# Reading a minibinder's interface with MraZ, edit by edit

The starting design is a helical minibinder of 74 residues, modelled against a largely helical face of the bacterial transcriptional regulator MraZ. All structures here are predicted, and the outcomes come from scoring their interfaces, not from measurement.

Target: MTAIIGQYEYTLDPKNRVVVPPSYRNALIGEKGAHFILAIGQDGCLRLFLPSQWDRLVSEARTLTQEVQDKEKARAARRYLFASAVEAPLDEQGRILVPSNLKEIAALKKDVVIVGAGTWMELWAQERWTKYHKSAAAPAFTDLSKDLDI

Starting design: DKVADLIRMIYKRFPFSQMFDRLIGEGKMTAAEAKEVAEASIRADAEKYGYSEDFTQEIIDNIARMVDEIAAAQ

Predicted complex (target, then binder):
């Protein structure tokens, strides 16, 4: 399983497309995936998953929600999570489209930051990233302690 | 809101499952160590987001069971 690392300062173009870092594009090609999955993340970001990572997330979500007592809340949580997710295929120039609803939820403007989180890629509005992570060293590689801090 | 808490726990469980599968499978972490790390992380989230103790313990037990299953599969 390929670790997703690094911090990239990119732009969202006028058609709401953003370049995906080459290592992440290569990971998609390596698993012969037709598209990434773009979903709502935590703390106001978006998350970009490989198909294999998304499949595992779905499996873990099912297991967790089967075991909690509040079954109605569990079903609502799954619905919210999966209804917000979209297929995000790469275009010829290595970009993905960010749908308007996800752009609005993440408050994306022209300046975006893409962060590798070890198991997925995160897409942040620059100002949100600055607010939450400006005082910390930029993550170069996600490890257990950094996952626990998010 | 309890729906949001559960979504956070899905996003917590998922990376733990991948990380522990790798680290336990490679012999770099024991099941006991993994449970300790997961419990500490969940309790930190409980304080940060105001989880009830019943919910917190439910999630700790859930992830501990996941760790045991990963270890048994080795």

The binder's first helix supplies most of the interface. Its V3, L6 and I7 lie along the target's K73 to Y80 stretch, Y11 and F14 settle around target L57, and R13 and D21 form salt bridges with target E60 and R56. From helix 3, binder E58, N62 and R65 reach the target's L64 to Q69 segment.

Each round edits the binder's best version so far, called the current lead.

## Round 1: N62→H

What does histidine do in place of this helix 3 asparagine?

Prediction: N62→H is inferior by the score. The asparagine rests against target L64 and hydrogen-bonds to E67. A ring may be too bulky here, but the variant cannot be placed reliably, so its contacts are unknown.

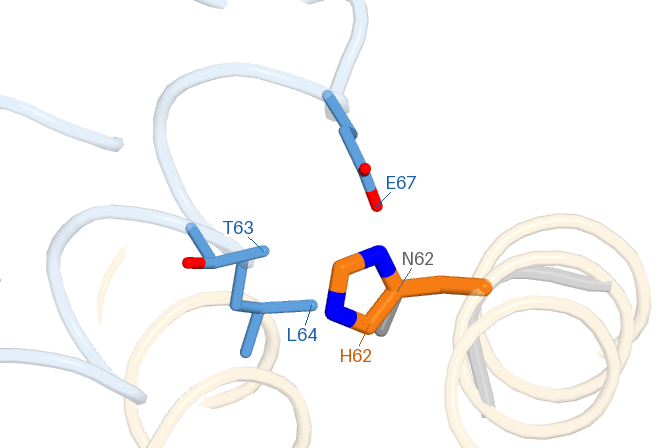
N62→H overlaid on the earlier pose, with the old side chain gray, the new one orange and target T63, L64 and E67 blue. Each close-up shows one of several predicted models, with close polar atoms joined by dashes; the description keeps to bonds found in a majority of the models.

## Round 2: N62→V

How does valine fare at the same spot?

Prediction: N62→V is a predicted loss. No dependable pose emerges, though valine's side chain cannot replace the hydrogen bond to target E67, which may be part of the cost.

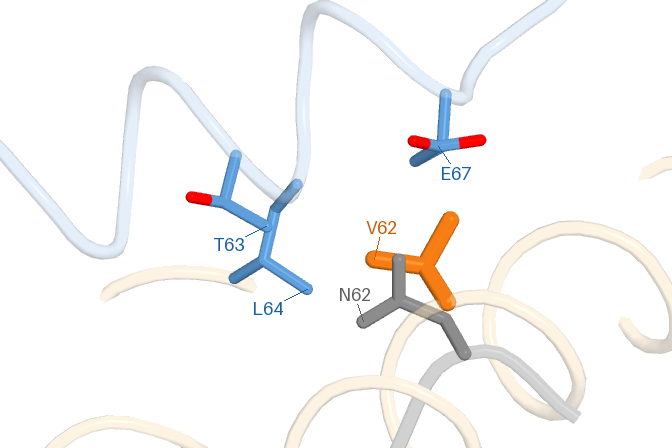
N62→V beside target T63, L64 and E67.

## Round 3: I7→V, S17→H and S41→I

What if an isoleucine shrinks while two serines grow?

Prediction: The trio is predicted to be harmful. In the current lead, binder I7 touches target A77 and Y80, S17 hydrogen-bonds to target R56 and E60, and S41 in helix 2 has no lasting contact. The variant's placement is uncertain, and no edit can be singled out.

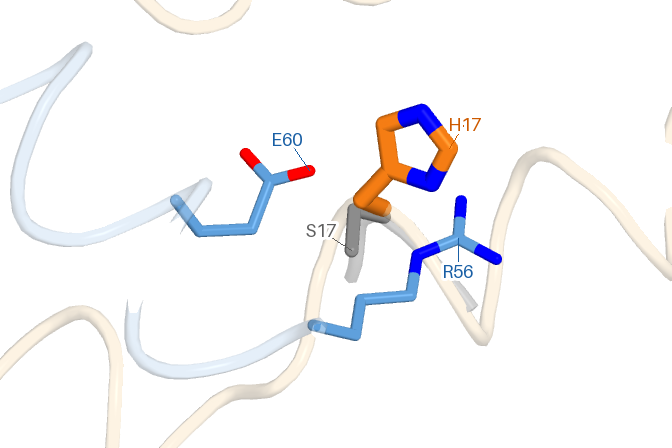
S17→H overlaid on the earlier pose, with target R56 and E60.

## Round 4: M9→I, Y11→R and S41→I

Can arginine stand in for tyrosine, alongside two new isoleucines?

Prediction: This variant is predicted to bind worse. Binder M9 and S41 have little or no contact to lose, whereas Y11 hydrogen-bonds to the backbone of target I40 and nestles among Q42, R47, L57 and L81. Losing that ring is a plausible cause, with no trustworthy pose to check it against.

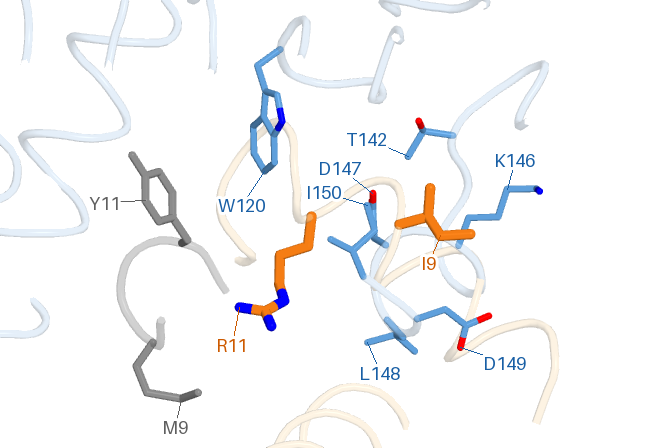
Y11→R and M9→I overlaid on the earlier pose, with target W120, T142 and K146 to I150.

## Round 5: Y11→S, F14→W and N62→H

What happens when one ring goes, another grows and histidine returns?

Prediction: The combination is inferior by the score, so the starting design remains the current lead. Binder F14 ordinarily sits among target F49, Q53, R56, L57 and W120. Tryptophan might crowd that site while serine leaves a gap nearby, but the pose is unresolved and N62→H is already a predicted loss alone.

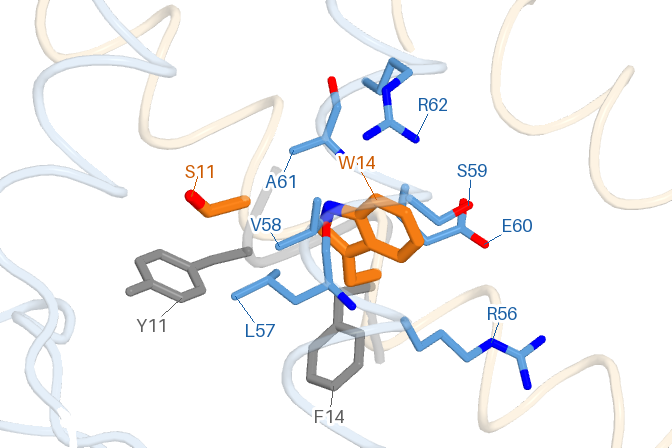
F14→W and Y11→S overlaid on the earlier pose, with target R56 to R62.

## Round 6: Q18→I and N62→S

How does a nonpolar residue in helix 1 pair with a smaller polar one in helix 3?

Prediction: The pair brings a large predicted gain and becomes the current lead. Like glutamine, binder I18 lies against target R56 and T119, perhaps suiting their carbon atoms better. Binder S62 keeps a hydrogen bond to target E67 but lets go of L64.

Elsewhere, binder R13 and I59 meet target L64 as binder I10 leaves it, and binder Y11 loses its hold on target I40 and Q42. Neither edit can be credited separately.

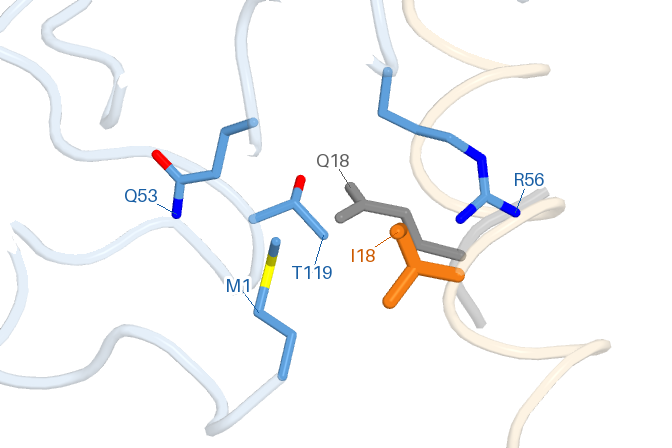
Q18→I with target Q53, R56 and T119.

## Round 7: P15→E

What comes of swapping a helix 1 proline for glutamate?

Prediction: P15→E is predicted to be helpful and is carried forward. Glutamate preserves proline's contact with target W120 and adds a salt bridge to R47, while binder Y11 regains target I40 and Q42. The charge pairing probably contributes, and removing proline may also steady the helix.

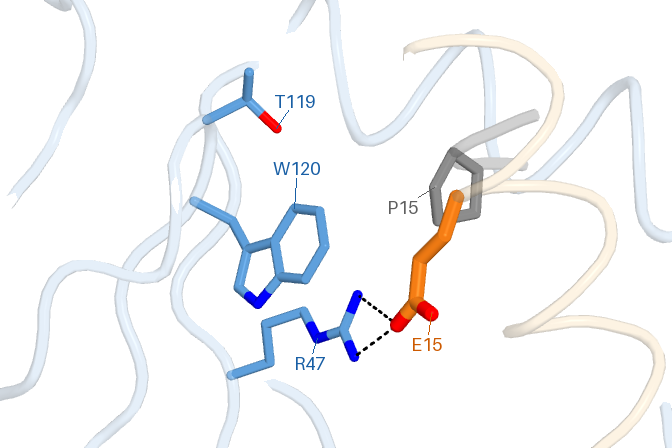
P15→E with target R47, T119 and W120.

## Round 8: I59→V

Does trimming a carbon from this helix 3 side chain matter?

Prediction: I59→V is predicted to be harmless, scoring about level, and the current lead keeps isoleucine. Valine only grazes target L64 where isoleucine rests against it, and binder F14 picks up target E60. A looser fit here seems tolerable.

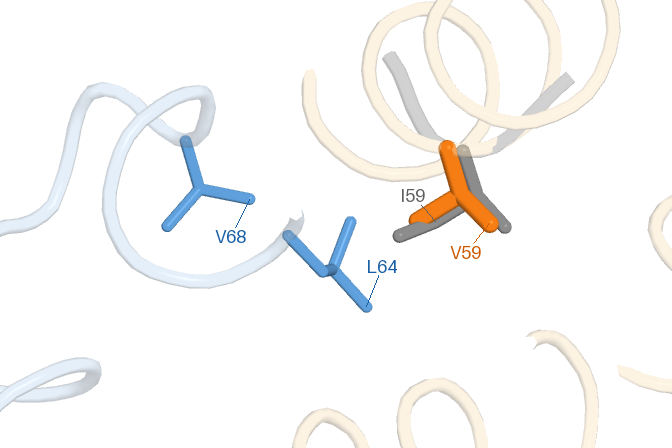
I59→V with target L64 and V68.

## Round 9: I7→Y, R13→T and E58→N

What follows from adding a ring and removing two charges?

Prediction: The result is a large predicted loss. Binder Y7 trades target A77 for L81 and a hydrogen bond to the I40 backbone. However, binder T13 cannot keep the salt bridge to target E60, and N58 gives up target V68 and Q69. Those losses may outweigh anything the ring adds.

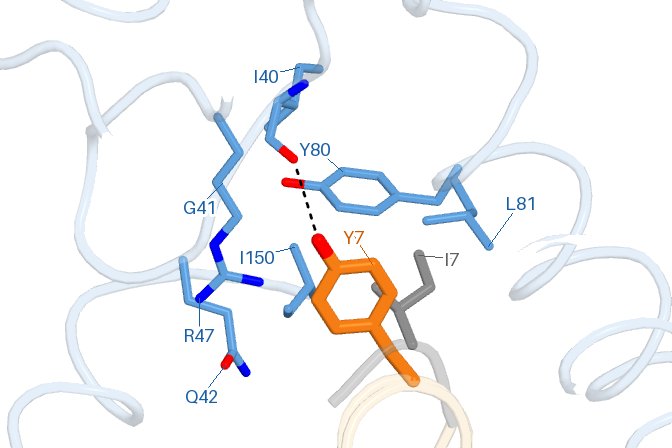
I7→Y with target I40, Y80, L81 and nearby residues.

## Round 10: I7→M and E58→D

How do a flexible methionine and a shorter acid perform together?

Prediction: They are far inferior by the score. Binder M7 retains target A77 and Y80 and adds L81, while D58 keeps glutamate's contacts and gains a further hydrogen bond to target Q69. The contacts do not explain this result.

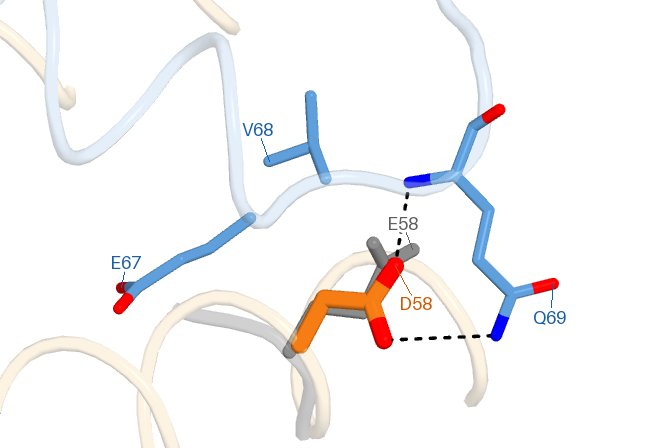
E58→D with target E67, V68 and Q69.

## Round 11: M9→Y

What does tyrosine do at this peripheral helix 1 position?

Prediction: M9→Y is predicted to bind worse. Tyrosine presses on target L64, which methionine only brushes, and binder I10 gains contacts too. But binder L6 loses target L64, V68 and A77, suggesting that the ring displaces useful packing.

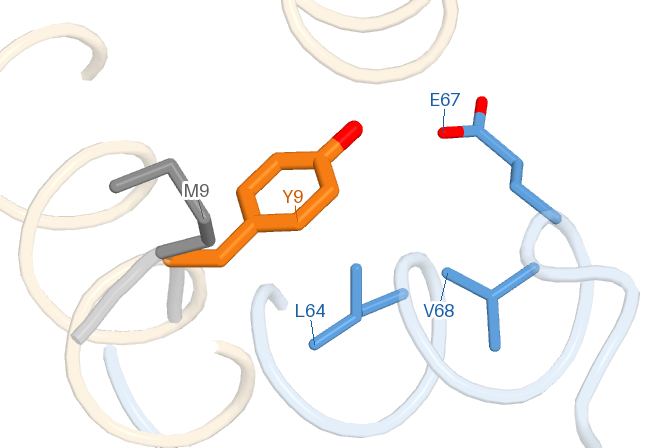
M9→Y with target L64, E67 and V68.

## Round 12: F14→M

Can methionine take over from phenylalanine in helix 1?

Prediction: F14→M is predicted to be harmful. Methionine still reaches target F49, R56 and L57, exchanging Q53 for E60. A flat, rigid ring probably fills this site better than a flexible chain.

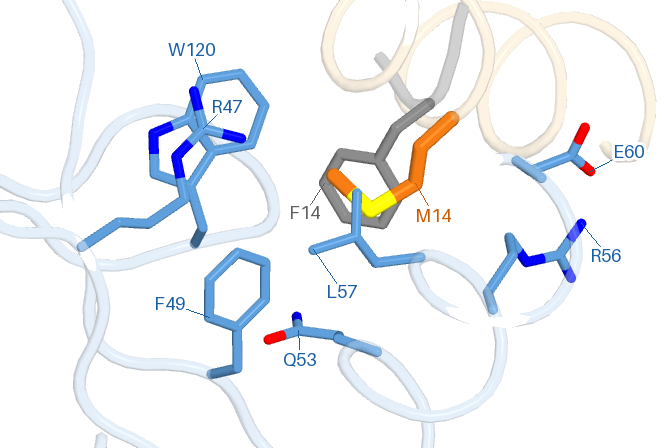
F14→M with target F49, Q53, R56, L57 and E60.

## Round 13: K2→G, F16→L and V37→Y

What is the effect of three edits spread over helices 1 and 2?

Prediction: The set is superior by the score, and all three enter the current lead. Binder G2 keeps little of lysine's contact with target K73, which binder V3 now meets. Positions 16 and 37 make no consistent target contact before or after. Removing a positive charge near target K73 might help, but that edit is not isolated.

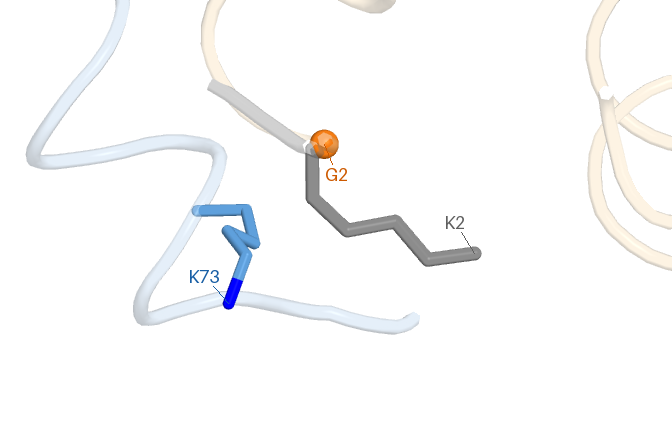
K2→G with target K73.

## Round 14: R13→E

What if this helix 1 charge is reversed?

Prediction: R13→E is predicted to bind far worse. Arginine forms a salt bridge with target E60 and touches T63. Glutamate loses both and puts a negative charge beside target E60, so repulsion is a likely contributor.

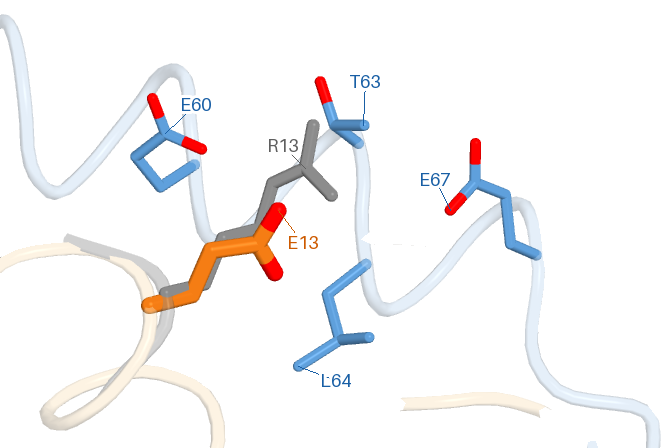
R13→E with target E60, T63, L64 and E67.

## Round 15: E58→Q

Does it matter whether this helix 3 residue is an acid or an amide?

Prediction: E58→Q leaves the score essentially unchanged and is not adopted. Glutamine keeps the hydrogen bond to target Q69's backbone and adds another to that residue, while slipping off V68. The negative charge appears dispensable.

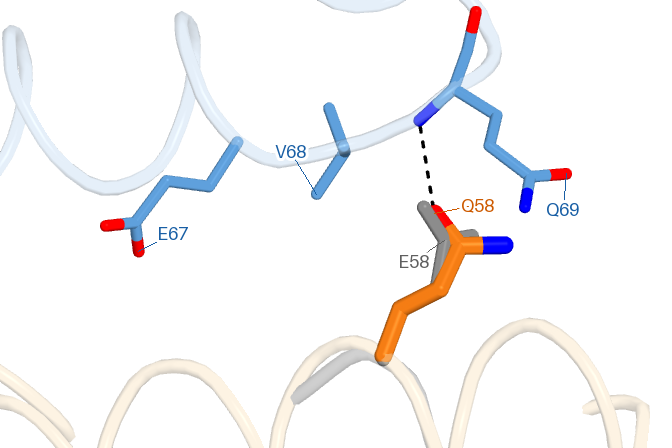
E58→Q with target E67, V68 and Q69.

## Round 16: I59→Y

How does an aromatic ring fare at position 59?

Prediction: I59→Y produces a large predicted loss. Tyrosine fails to maintain isoleucine's contact with target L64, and binder L6 shifts from target L64 to K73. Since valine is tolerated with little contact, disruptive bulk seems a likelier cause than the missing contact alone.

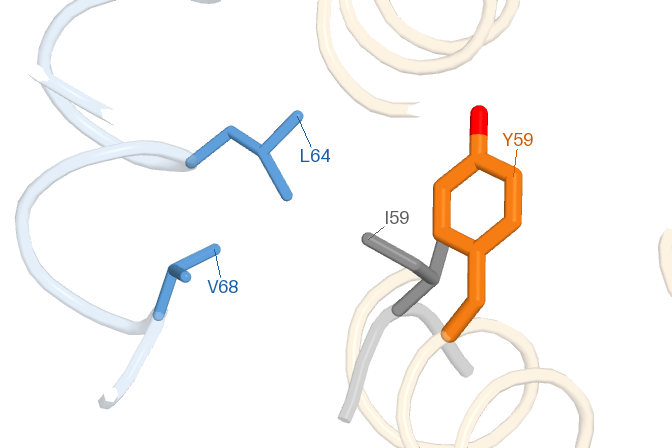
I59→Y with target L64 and V68.

## Round 17: Y11→G, F14→R and I59→E

What happens when glycine and two charged residues replace largely nonpolar ones?

Prediction: This design is far inferior by the score. The edits remove both rings around target L57 and put an acid where isoleucine meets target L64. Lost hydrophobic packing is a reasonable guess, though the variant has no reliable placement.

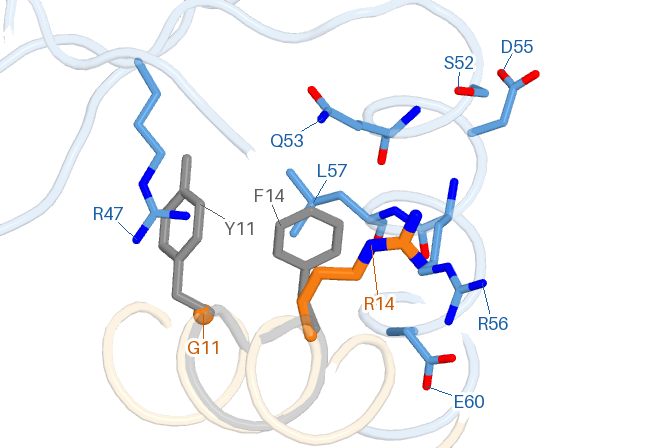
F14→R and Y11→G overlaid on the earlier pose, with target R47, Q53, R56 and L57.

## Round 18: L6→V, F14→L and S62→H

How do two smaller nonpolar residues combine with a histidine?

Prediction: Together they are predicted to be very harmful. Binder V6 touches target K73 and A77 but misses L64, V68 and A74. Binder L14 keeps target R56 and L57 but loses F49, Q53 and W120. Binder H62 hydrogen-bonds to target E67, now through its backbone. Thinner packing may account for the drop, though the edits cannot be separated.

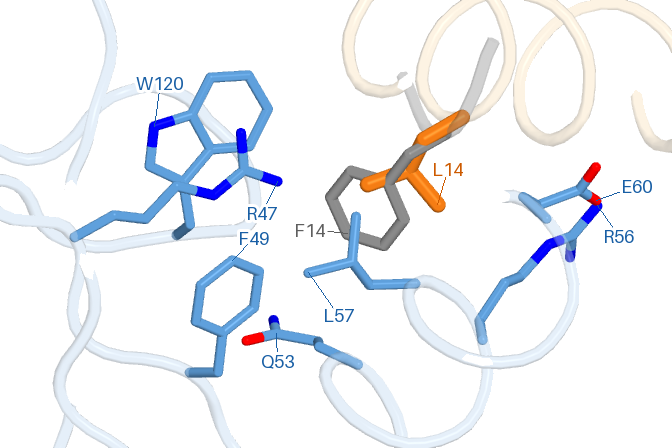
F14→L with target F49, Q53, R56, L57 and W120.

## Round 19: I18→D

What does an acid do at position 18?

Prediction: I18→D is a predicted loss, so isoleucine stays. Aspartate forms a salt bridge with target R56 but gives up the packing against R56 and T119. Binder S17 also loses its backbone hydrogen bond to target R56, while gaining a bond to E60. Nonpolar contact seems worth more here than charge pairing.

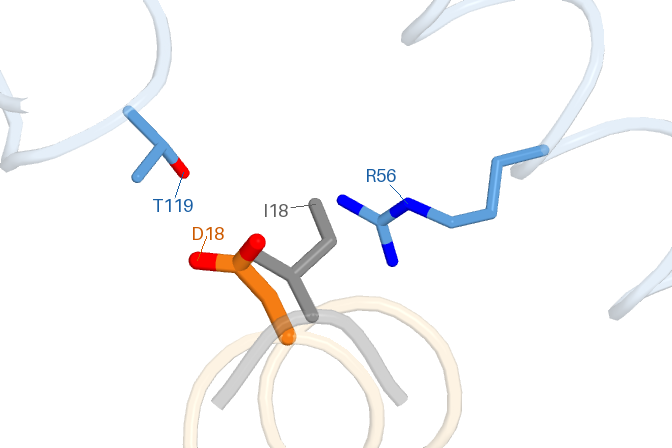
I18→D with target R56 and T119.

## The final design

The best design overall comes from round 13 and carries K2→G, P15→E, F16→L, Q18→I, V37→Y and N62→S. It is predicted to bind far better than the start, with a confidently modelled interface.

Final design: DGVADLIRMIYKRFELSIMFDRLIGEGKMTAAEAKEYAEASIRADAEKYGYSEDFTQEIIDSIARMVDEIAAAQ

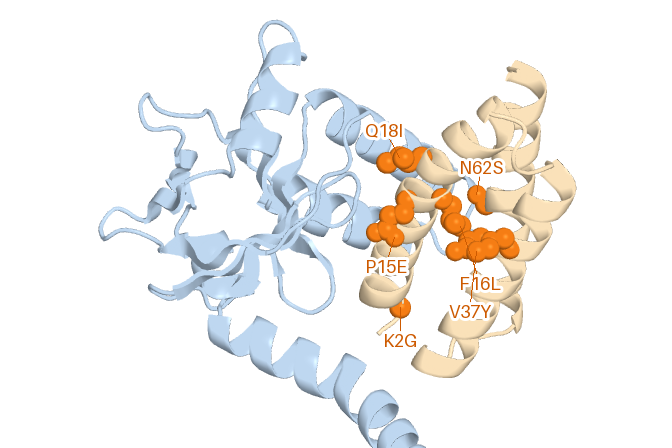
The final complex, with the target pale blue, the binder pale orange and side chains that differ from the start as orange spheres.

## What MraZ wants from a binder

The predictions favor a first helix with a nonpolar face. Binder V3, L6 and I7 cover the area around target A77, while Y11 and F14 fill the site around target F49 and L57. Phenylalanine outranks methionine at position 14, and isoleucine outranks aspartate at 18. The case for L6, I7 and Y11 is less direct, since they change only in combinations.

Around that face, the models favor complementary charges: binder R13 with target E60 and binder E15 with target R47, each supported by a single edit. Binder D21 and R65 pair with target R56 and E67 but are never varied.

On helix 3, the predictions favor glutamate or glutamine at 58 to reach target Q69, isoleucine or valine at 59 beside target L64, and a small polar residue at 62 for target E67. They argue against acids at binder positions 13 and 18, tyrosine at 9 and 59, and histidine or valine at 62. They also caution against adding a new contact at the expense of packing already in place.